Client: The target is sirohydrochlorin cobaltochelatase from Gammaproteobacteria.

Target sequence: MSNSLLLVAHGSRRESSNDEVRHVAMQLQQQLNKPDIEVYCAFLELASPSIAEGLKHCIETGTQQVTVLPYFLSAGRHVSTDIPAIIKEVQALYPDVDIQIIPHLGAATAIPEVLAQLTIKRINASLSSTQKPENIC

Starting minibinder: NNEESRKRIEELMELQDDALDEMYYLLGQLLEAIEEYRKTGDESLTEKIIELIEKILKIEEKYDDLEEMIIAEMANQ

Co-folded model of the target and the binder:
């Protein structure tokens, strides 16, 4: 019935940096505009809640599924190893809840669409330099 | 020299703090630029988006390099 989206970031000793992530979570909640999806955020290190705490909170709301979205542009060790390990530990404690990780920001956003348009633009510019003679009669 | 090593570790951690500040600021700008591109189709935003992506990727790499330096400094204590 309900689903939780957990936005996960590194976490910083500076709370102003962590507040930027919390702001993104609030904006994501607003943009989704779906009452059956609740958005939360959590941090790998140096800030509260931890990922494990955030997952447990989602589960305690009675959610059917928790989807983890890593707020990272690249798939480094945190995305490929650290976050999945924490998810595995929490999943073992709550075997009846589905905890899924989806592609990190760089793979899951409109970035491929933007890159495709840039490629098309450069191809069209090359073709235009050969197809648009100054004097078309 | 443990005190000198502790000072170097704190200096490296301050650089990591700076990197995360800049990274989250740029990530916010990236998300805004992507949303505006989707709403308007303004082709000029694609180049801005690529520049933001490149900057953020470099900062993520810098953060990881700093983390390795901190680990190495801690091993010298």
């Amino acid at each position: 019935m309900s689903n939780s989206l957990l936005l996960v970031a590194h976490g910083s000793r500076r709370e102003s940096s962590n507040d930027e992530v919390r702001h993104v979570a609030m904006q994501l909640q607003q943009q989704l505009n779906k009452p059956d999806i609740e958005v939360y955020c959590a941090f790998l290190e140096l800030a509260s809640p931890s990922i494990a705490e955030g997952l447990k909170h989602c589960i305690e709301t009675g959610t059917q599924q928790v989807t983890v979205l890593p707020y990272f542009l690249s798939a480094g060790r945190h995305v490929s190893t650290d976050i999945p390990a924490i998810i595995k530990e929490v999943q073992a404690l709550y075997p009846d809840v589905d905890i899924q990780i989806i592609p990190h920001l760089g793979a899951a956003t409109a970035i491929p669409e933007v890159l495709a348009q840039l490629t098309i633009k450069r191809i069209n510019a090359s073709l235009s330099s050969t197809q648009k003679p100054e004097n078309i009669c | 020299n443990n005190e000198e090593s502790r000072k170097r570790i704190e200096e490296l951690m301050e650089l990591q703090d700076d990197a995360l500040d800049e990274m989250y600021y740029l990530l916010g700008q990236l998300l805004e630029a992507i949303e505006e591109y989707r709403k308007t189709g303004d082709e000029s935003l694609t180049e801005k988006i690529i520049e933001l992506i490149e900057k953020i990727l470099k900062i993520e790499e810098k953060y990881d390099d700093l983390e390795e330096m901190i680990i190495a400094e801690m091993a010298n204590q």

Consultant: All structures and binding effects here are computed estimates that experiments would have to confirm.

Client: The binder's Asp21, in helix 1, forms a salt bridge with target Arg14 and a hydrogen bond with target Ser17. Does D21E make a weaker or stronger partner?

Consultant: Stronger, the predictions suggest, so it becomes the reference. Glu21 keeps the salt bridge but loses the hydrogen bond. Its extra length may suit the reach to the arginine.

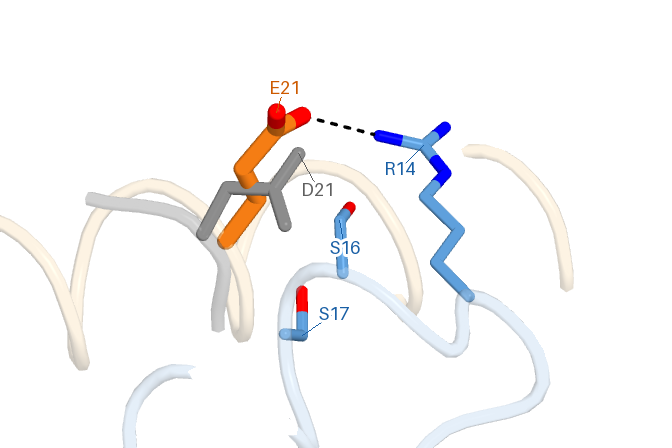
D21E near target Arg14 and Ser17, with the old side chain gray, the new one orange and target residues blue. Throughout, dashed lines are the polar contacts of just the one model drawn; a bond that most other predictions lack is treated as absent in the text.

Client: In helix 2, the reference's Ile49 has no steady target contact. Is I49V an improvement?

Consultant: No, predicted binding is neither better nor worse, so Ile49 stays. The valine rests against target Val114, apparently to little effect.

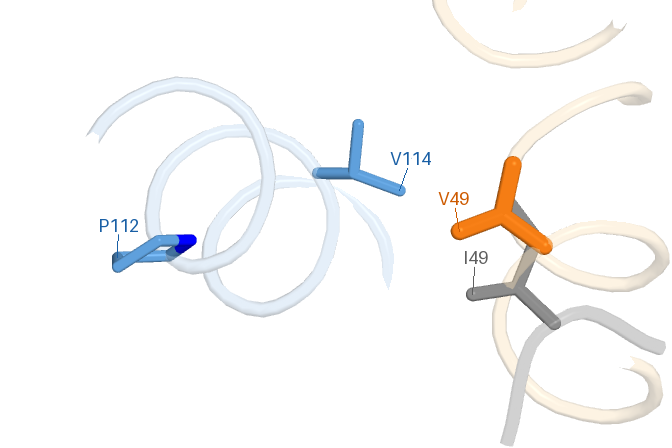
I49V near target Pro112 and Val114.

Client: Binder Ile34, in helix 1, also lacks a steady contact. Which better describes I34F, a stronger binder or a weaker one?

Consultant: Neither; it is predicted to bind equivalently and is not kept. The ring reaches target Ile111 and Val114, so added hydrophobic contact alone seems insufficient here.

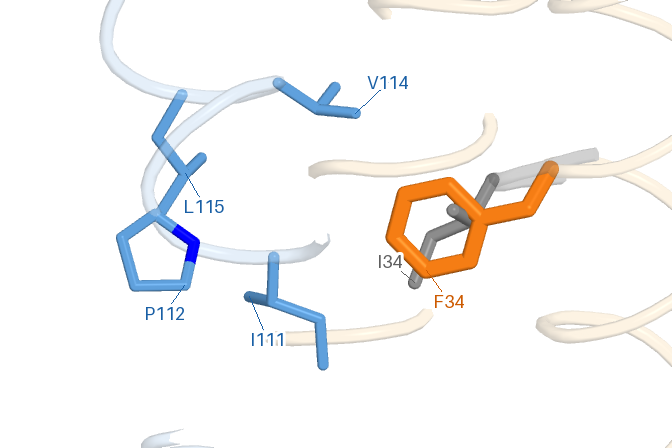
I34F near target Ile111 and Val114.

Client: Binder Tyr24 hydrogen-bonds to the backbone of target His10 and lies against target Ser17, Val21 and Tyr71. Is Y24M worth synthesizing for tighter binding?

Consultant: No, it is predicted to bind worse. Methionine retains only the Tyr71 contact, probably because it lacks both the broad ring and the hydroxyl.

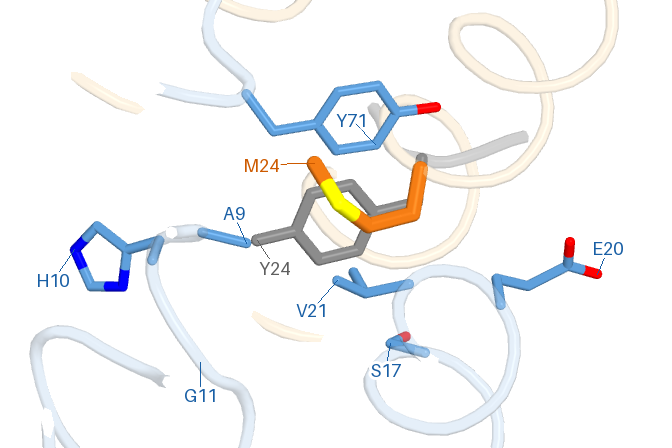
Y24M among target His10, Ser17, Val21 and Tyr71.

Client: Binder Glu14 forms a salt bridge with target Arg14. Would you tag E14Y as better, worse or a tie?

Consultant: A predicted tie, so Glu14 stays. The tyrosine only grazes target Arg13 and Arg14, while binder Ile34 picks up target Ile111. This salt bridge looks dispensable, perhaps because neighboring acids still engage Arg14.

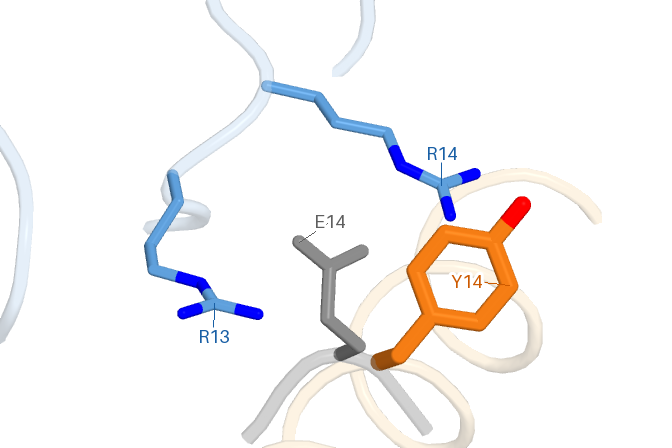
E14Y near target Arg13 and Arg14.

Client: The next candidate combines D17E, D18E, E21D and E60M. Binder Asp17 pairs with target Arg13 and lies against Arg14, which binder Asp18 and Glu21 bridge. Binder Glu60, in helix 2, hydrogen-bonds to target Leu73 and Ser74. Weaker or stronger?

Consultant: Far weaker, by prediction, with no reliable bound arrangement. Methionine cannot replace the glutamate's hydrogen bonds, but the simultaneous changes prevent blaming any one mutation.

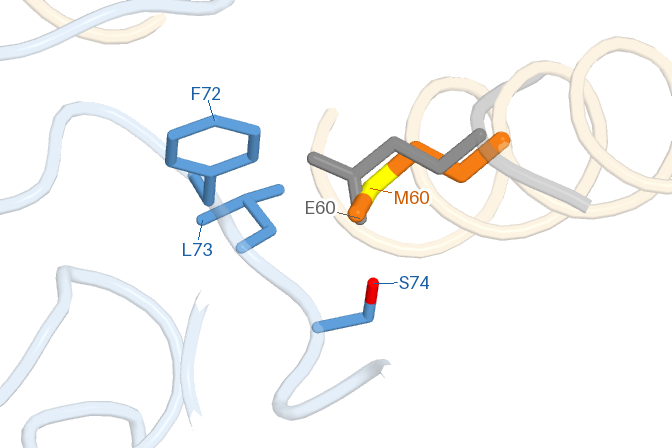
E60M overlaid on the reference pose, near target Phe72, Leu73 and Ser74.

Client: Binder Glu60 rests on target Leu73 and hydrogen-bonds to its backbone, and to both the backbone and side chain of Ser74. Does E60Q improve binding?

Consultant: No, it is a predicted regression. Glutamine keeps only the bond to the Ser74 side chain, and binder Ile53 loses touch with target Leu73. A carboxylate probably suits this loop because both its oxygens can accept hydrogen bonds from backbone NH groups.

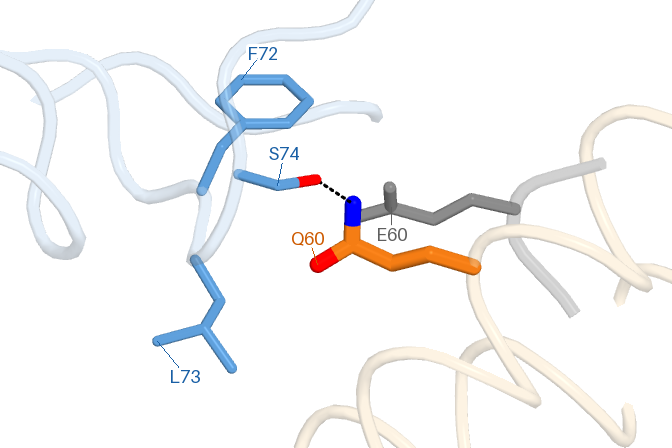
E60Q beside target Leu73 and Ser74.

Client: Binder Leu27, in helix 1, sits against target Tyr71. Is L27M a stronger binder than the reference, or a weaker one?

Consultant: A stronger one in the predictions, and the new reference. Met27 touches target Phe72 as well as Tyr71; its flexible chain may fit this aromatic loop better. Elsewhere, binder Tyr37 gains target Gln117, binder Asp17 packs less against target Arg13, and binder Glu67 no longer sits close to the like-charged target Glu45.

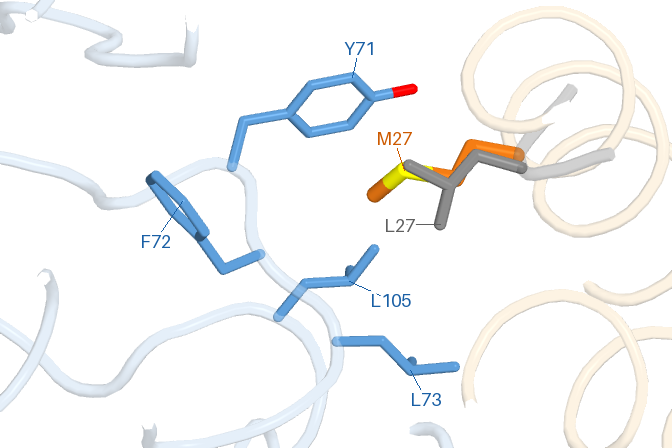
L27M near target Tyr71, Phe72 and Leu73.

Client: Now take M23K, I50A, I53V and L57K together. Binder Met23 has no steady contact. In helix 2, Ile50 touches target Leu115, Ile53 target Leu73 and Ile111, and Leu57 target Leu73 and Ser74. Worth synthesizing?

Consultant: Yes, likely worth it: predicted binding improves, and all four enter the reference. Binder Lys23 and Ala50 hardly reach the target, Val53 keeps its partners, and Lys57 keeps Leu73. Binder Leu30 gains target Leu73, Glu60 gains target Phe72, and Asp17 settles back against target Arg13, while Met27 and Tyr37 lose their recent gains. Smaller side chains may let the helices seat differently, but no single mutation can be credited.

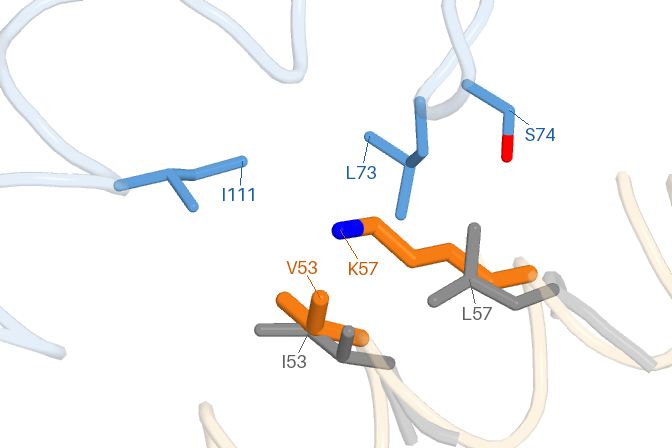
I53V and L57K near target Leu73, Ser74 and Ile111.

Client: Another candidate has D17I, L31V, E47N and V53P. Binder Asp17 engages target Arg13 and Arg14, Leu31 touches target Val24 and Tyr71, Glu47 skims target Leu118, and Val53 meets target Leu73 and Ile111. Better, worse or tie?

Consultant: Far worse, as predicted, and no dependable complex emerges. Losing the aspartate's charge or putting proline inside helix 2 could each hurt, but these effects cannot be separated.

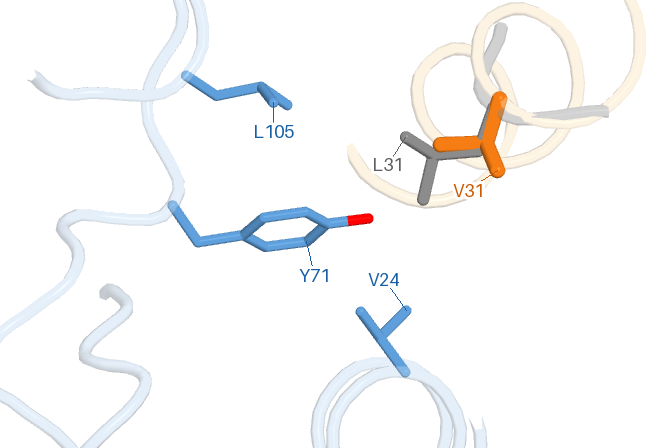
L31V overlaid on the reference pose, near target Val24 and Tyr71.

Client: Binder Lys23 just brushes target Tyr71 and Phe72. Does K23L give a weaker or stronger partner?

Consultant: Neither, as modelled, so Lys23 stays. Leucine makes no steady contact, and other contacts shift without net benefit. The lysine itself therefore seems unlikely to explain the earlier gain.

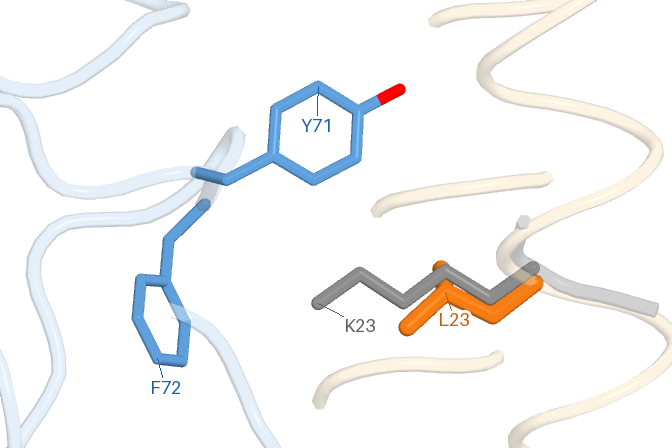
K23L near target Tyr71 and Phe72.

Client: Binder Tyr37, late in helix 1, leans on target Val114. Does Y37L represent an improvement?

Consultant: No, computed binding is about the same, and Tyr37 stays. Leucine makes no steady contact and binder Thr46 also leaves Val114, while binder Glu67 gains a hydrogen bond to target His78. Packing on Val114 appears negotiable.

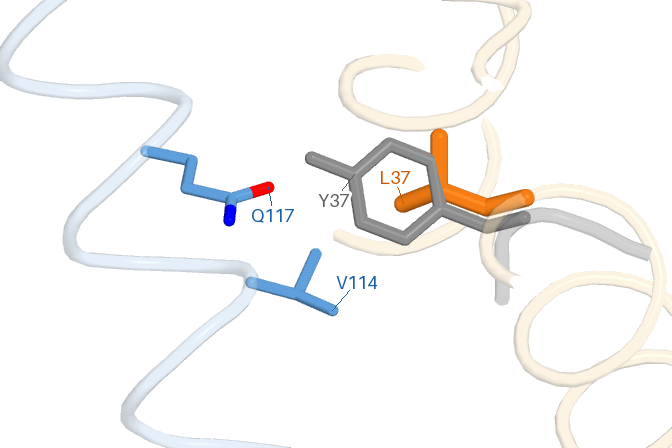
Y37L near target Val114 and Gln117.

Client: Binder Asp17 lies against target Arg13 and Arg14, with a salt bridge to Arg13. Which describes D17Q, stronger or weaker?

Consultant: Weaker, according to the predictions. Glutamine still touches Arg14 and hydrogen-bonds to target Ser12 and the Arg13 backbone, but the salt bridge is gone. Neutral hydrogen bonds seem a poor substitute for charge beside these arginines.

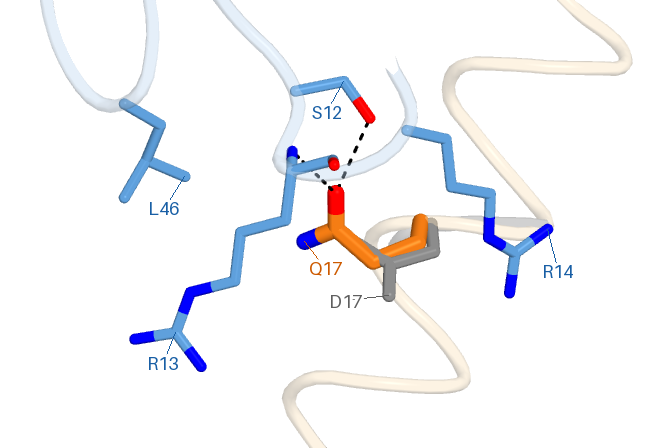
D17Q near target Ser12, Arg13 and Arg14.

Client: With that same aspartate and its salt bridge as the starting point, is D17L worth making?

Consultant: No, it is expected to bind far worse, with no trustworthy pose. Leucine offers neither charge nor hydrogen bonds, which may explain why it fares worse than glutamine.

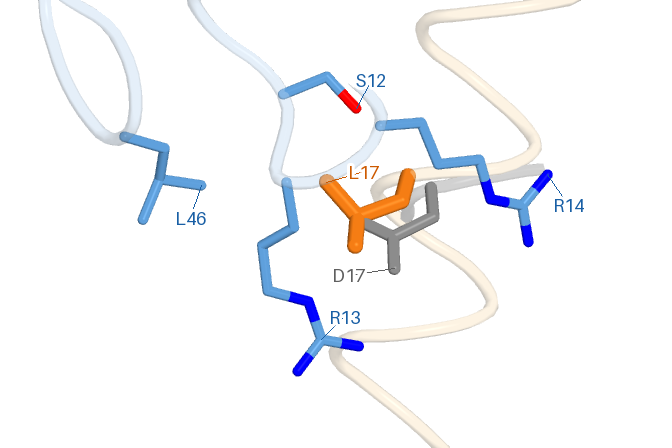
D17L overlaid on the reference pose, near target Ser12, Arg13 and Arg14.

Client: Binder Glu60 now touches target Phe72 and Leu73 and still hydrogen-bonds to Leu73 and Ser74. How would you tag E60M alone?

Consultant: Far worse, in the predictions, which cannot place the binder with confidence. Methionine could supply packing, so the lost hydrogen bonds are the likely cause. This mutation might by itself account for the result of the earlier combination containing it.

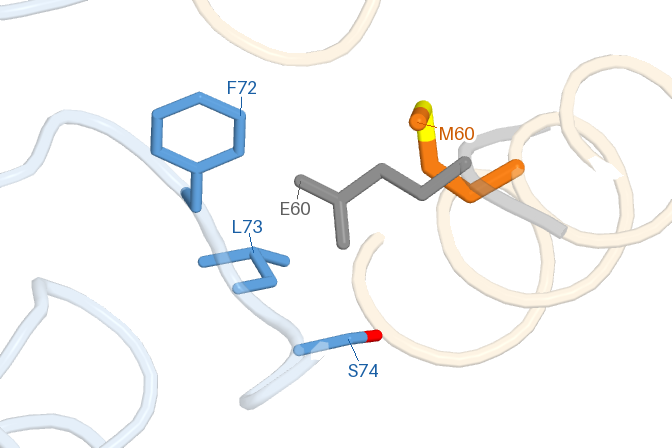
E60M overlaid on the reference pose, beside target Phe72, Leu73 and Ser74.

Client: Consider E10A, E21Q, L30S and E60G together. Binder Glu10 and Glu21 pair with target Arg13 and Arg14 respectively, Leu30 touches target Leu73 and Ile111, and Glu60 grips the target's Leu73–Ser74 loop. Weaker or stronger?

Consultant: Much weaker, the modelling suggests, with no credible docked structure. Removing Glu60 is a plausible cause given its other variants, though the lost charges and hydrophobic packing may contribute.

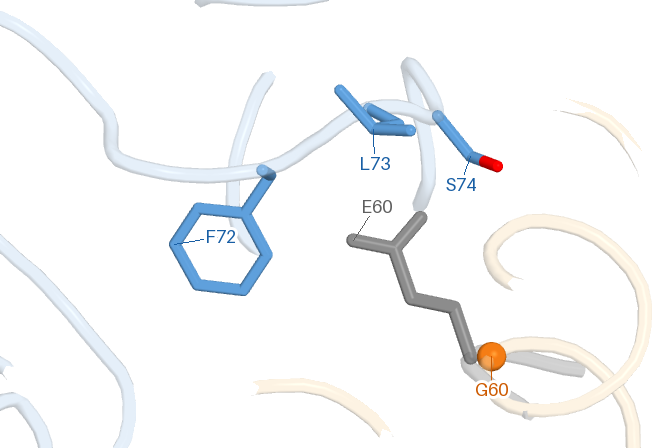
E60G overlaid on the reference pose, near target Phe72, Leu73 and Ser74.

Client: Binder Glu35, in helix 1, scarcely reaches target Gln31. Does E35Q improve on it?

Consultant: No, predicted binding is essentially unchanged, so Glu35 stays. Glutamine is just as marginal a contact, suggesting charge matters little at this edge.

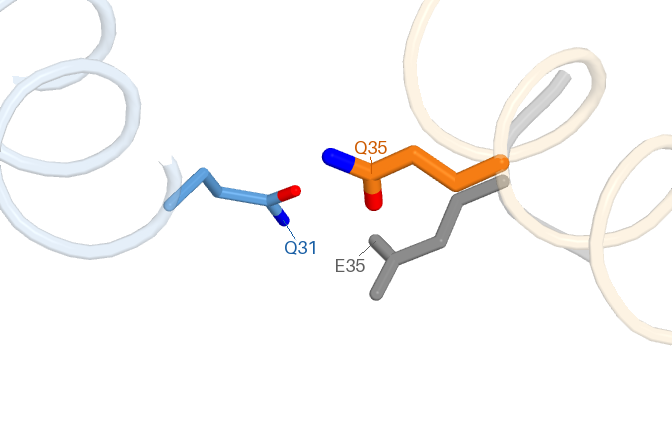
E35Q near target Gln31.

Client: Binder Glu10, early in helix 1, forms a salt bridge with target Arg13. Is E10Q the stronger binder or the weaker?

Consultant: Neither; the predictions make them equivalent, and Glu10 stays. Glutamine has no steady contact, so this outlying salt bridge seems to matter much less than the one from binder Asp17.

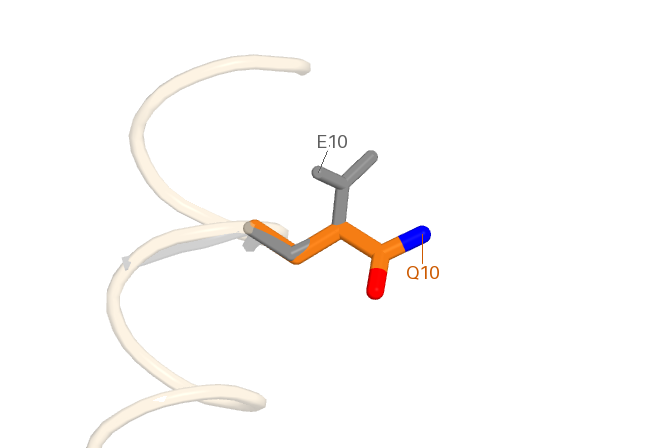
E10Q with the earlier binder overlaid on the new pose and no target residue close enough to draw.

Client: Binder Leu20 nestles against target His10 and Ser12. Is L20F worth synthesizing?

Consultant: No, it is predicted to bind far worse. Phenylalanine keeps those contacts and adds target Gly11, so lost contacts do not explain the drop. The ring may be too bulky against this loop.

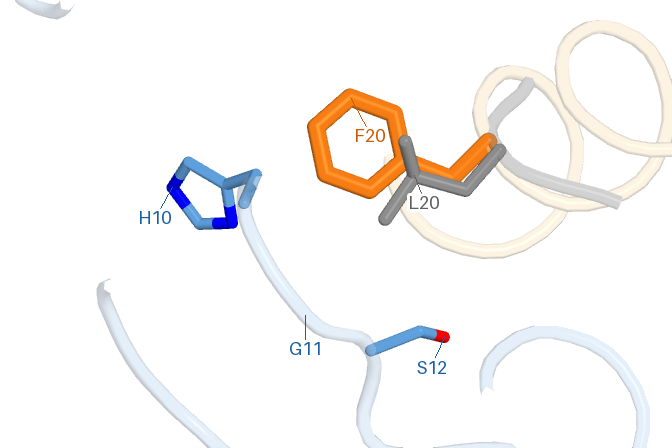
L20F against target His10, Gly11 and Ser12.

Client: Which design is best overall?

Consultant: The reference carrying D21E, M23K, L27M, I50A, I53V and L57K. It is predicted to bind far better than the start, with a confidently modelled interface.

Final sequence: NNEESRKRIEELMELQDDALEEKYYLMGQLLEAIEEYRKTGDESLTEKIAELVEKIKKIEEKYDDLEEMIIAEMANQ

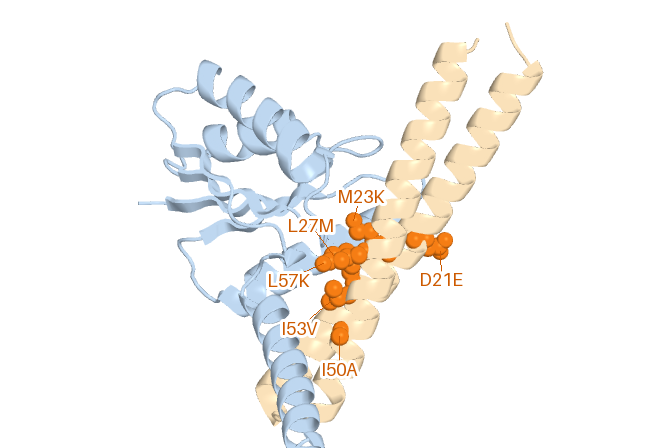
The final complex, with the target pale blue, the binder pale orange and side chains that differ from the start as orange spheres.

Client: What does this target want from a binder?

Consultant: The predictions favor acids at two anchoring positions on the binder: Asp17 against target Arg13 and Arg14, and Glu60 hydrogen-bonded to the target's Leu73–Ser74 loop. At binder position 21, facing Arg14, they prefer glutamate to aspartate.

They also favor a fitted hydrophobic middle. On the binder, that means Tyr24 with its ring and hydrogen bond to the target His10 backbone, flexible Met27 by target Tyr71, and modestly sized Leu20 against target His10 and Ser12. Binder Leu30 and Val53 cover target Leu73 and Ile111, though neither is tested alone. Binder positions 10, 14, 23, 34, 35, 37 and 49 tolerate the substitutions tried, without predicted gain.

The predictions argue against neutral amides at either acidic anchor, and more strongly against hydrophobic residues there. They also disfavor giving up the tyrosine at binder position 24 or putting a bulky ring at position 20.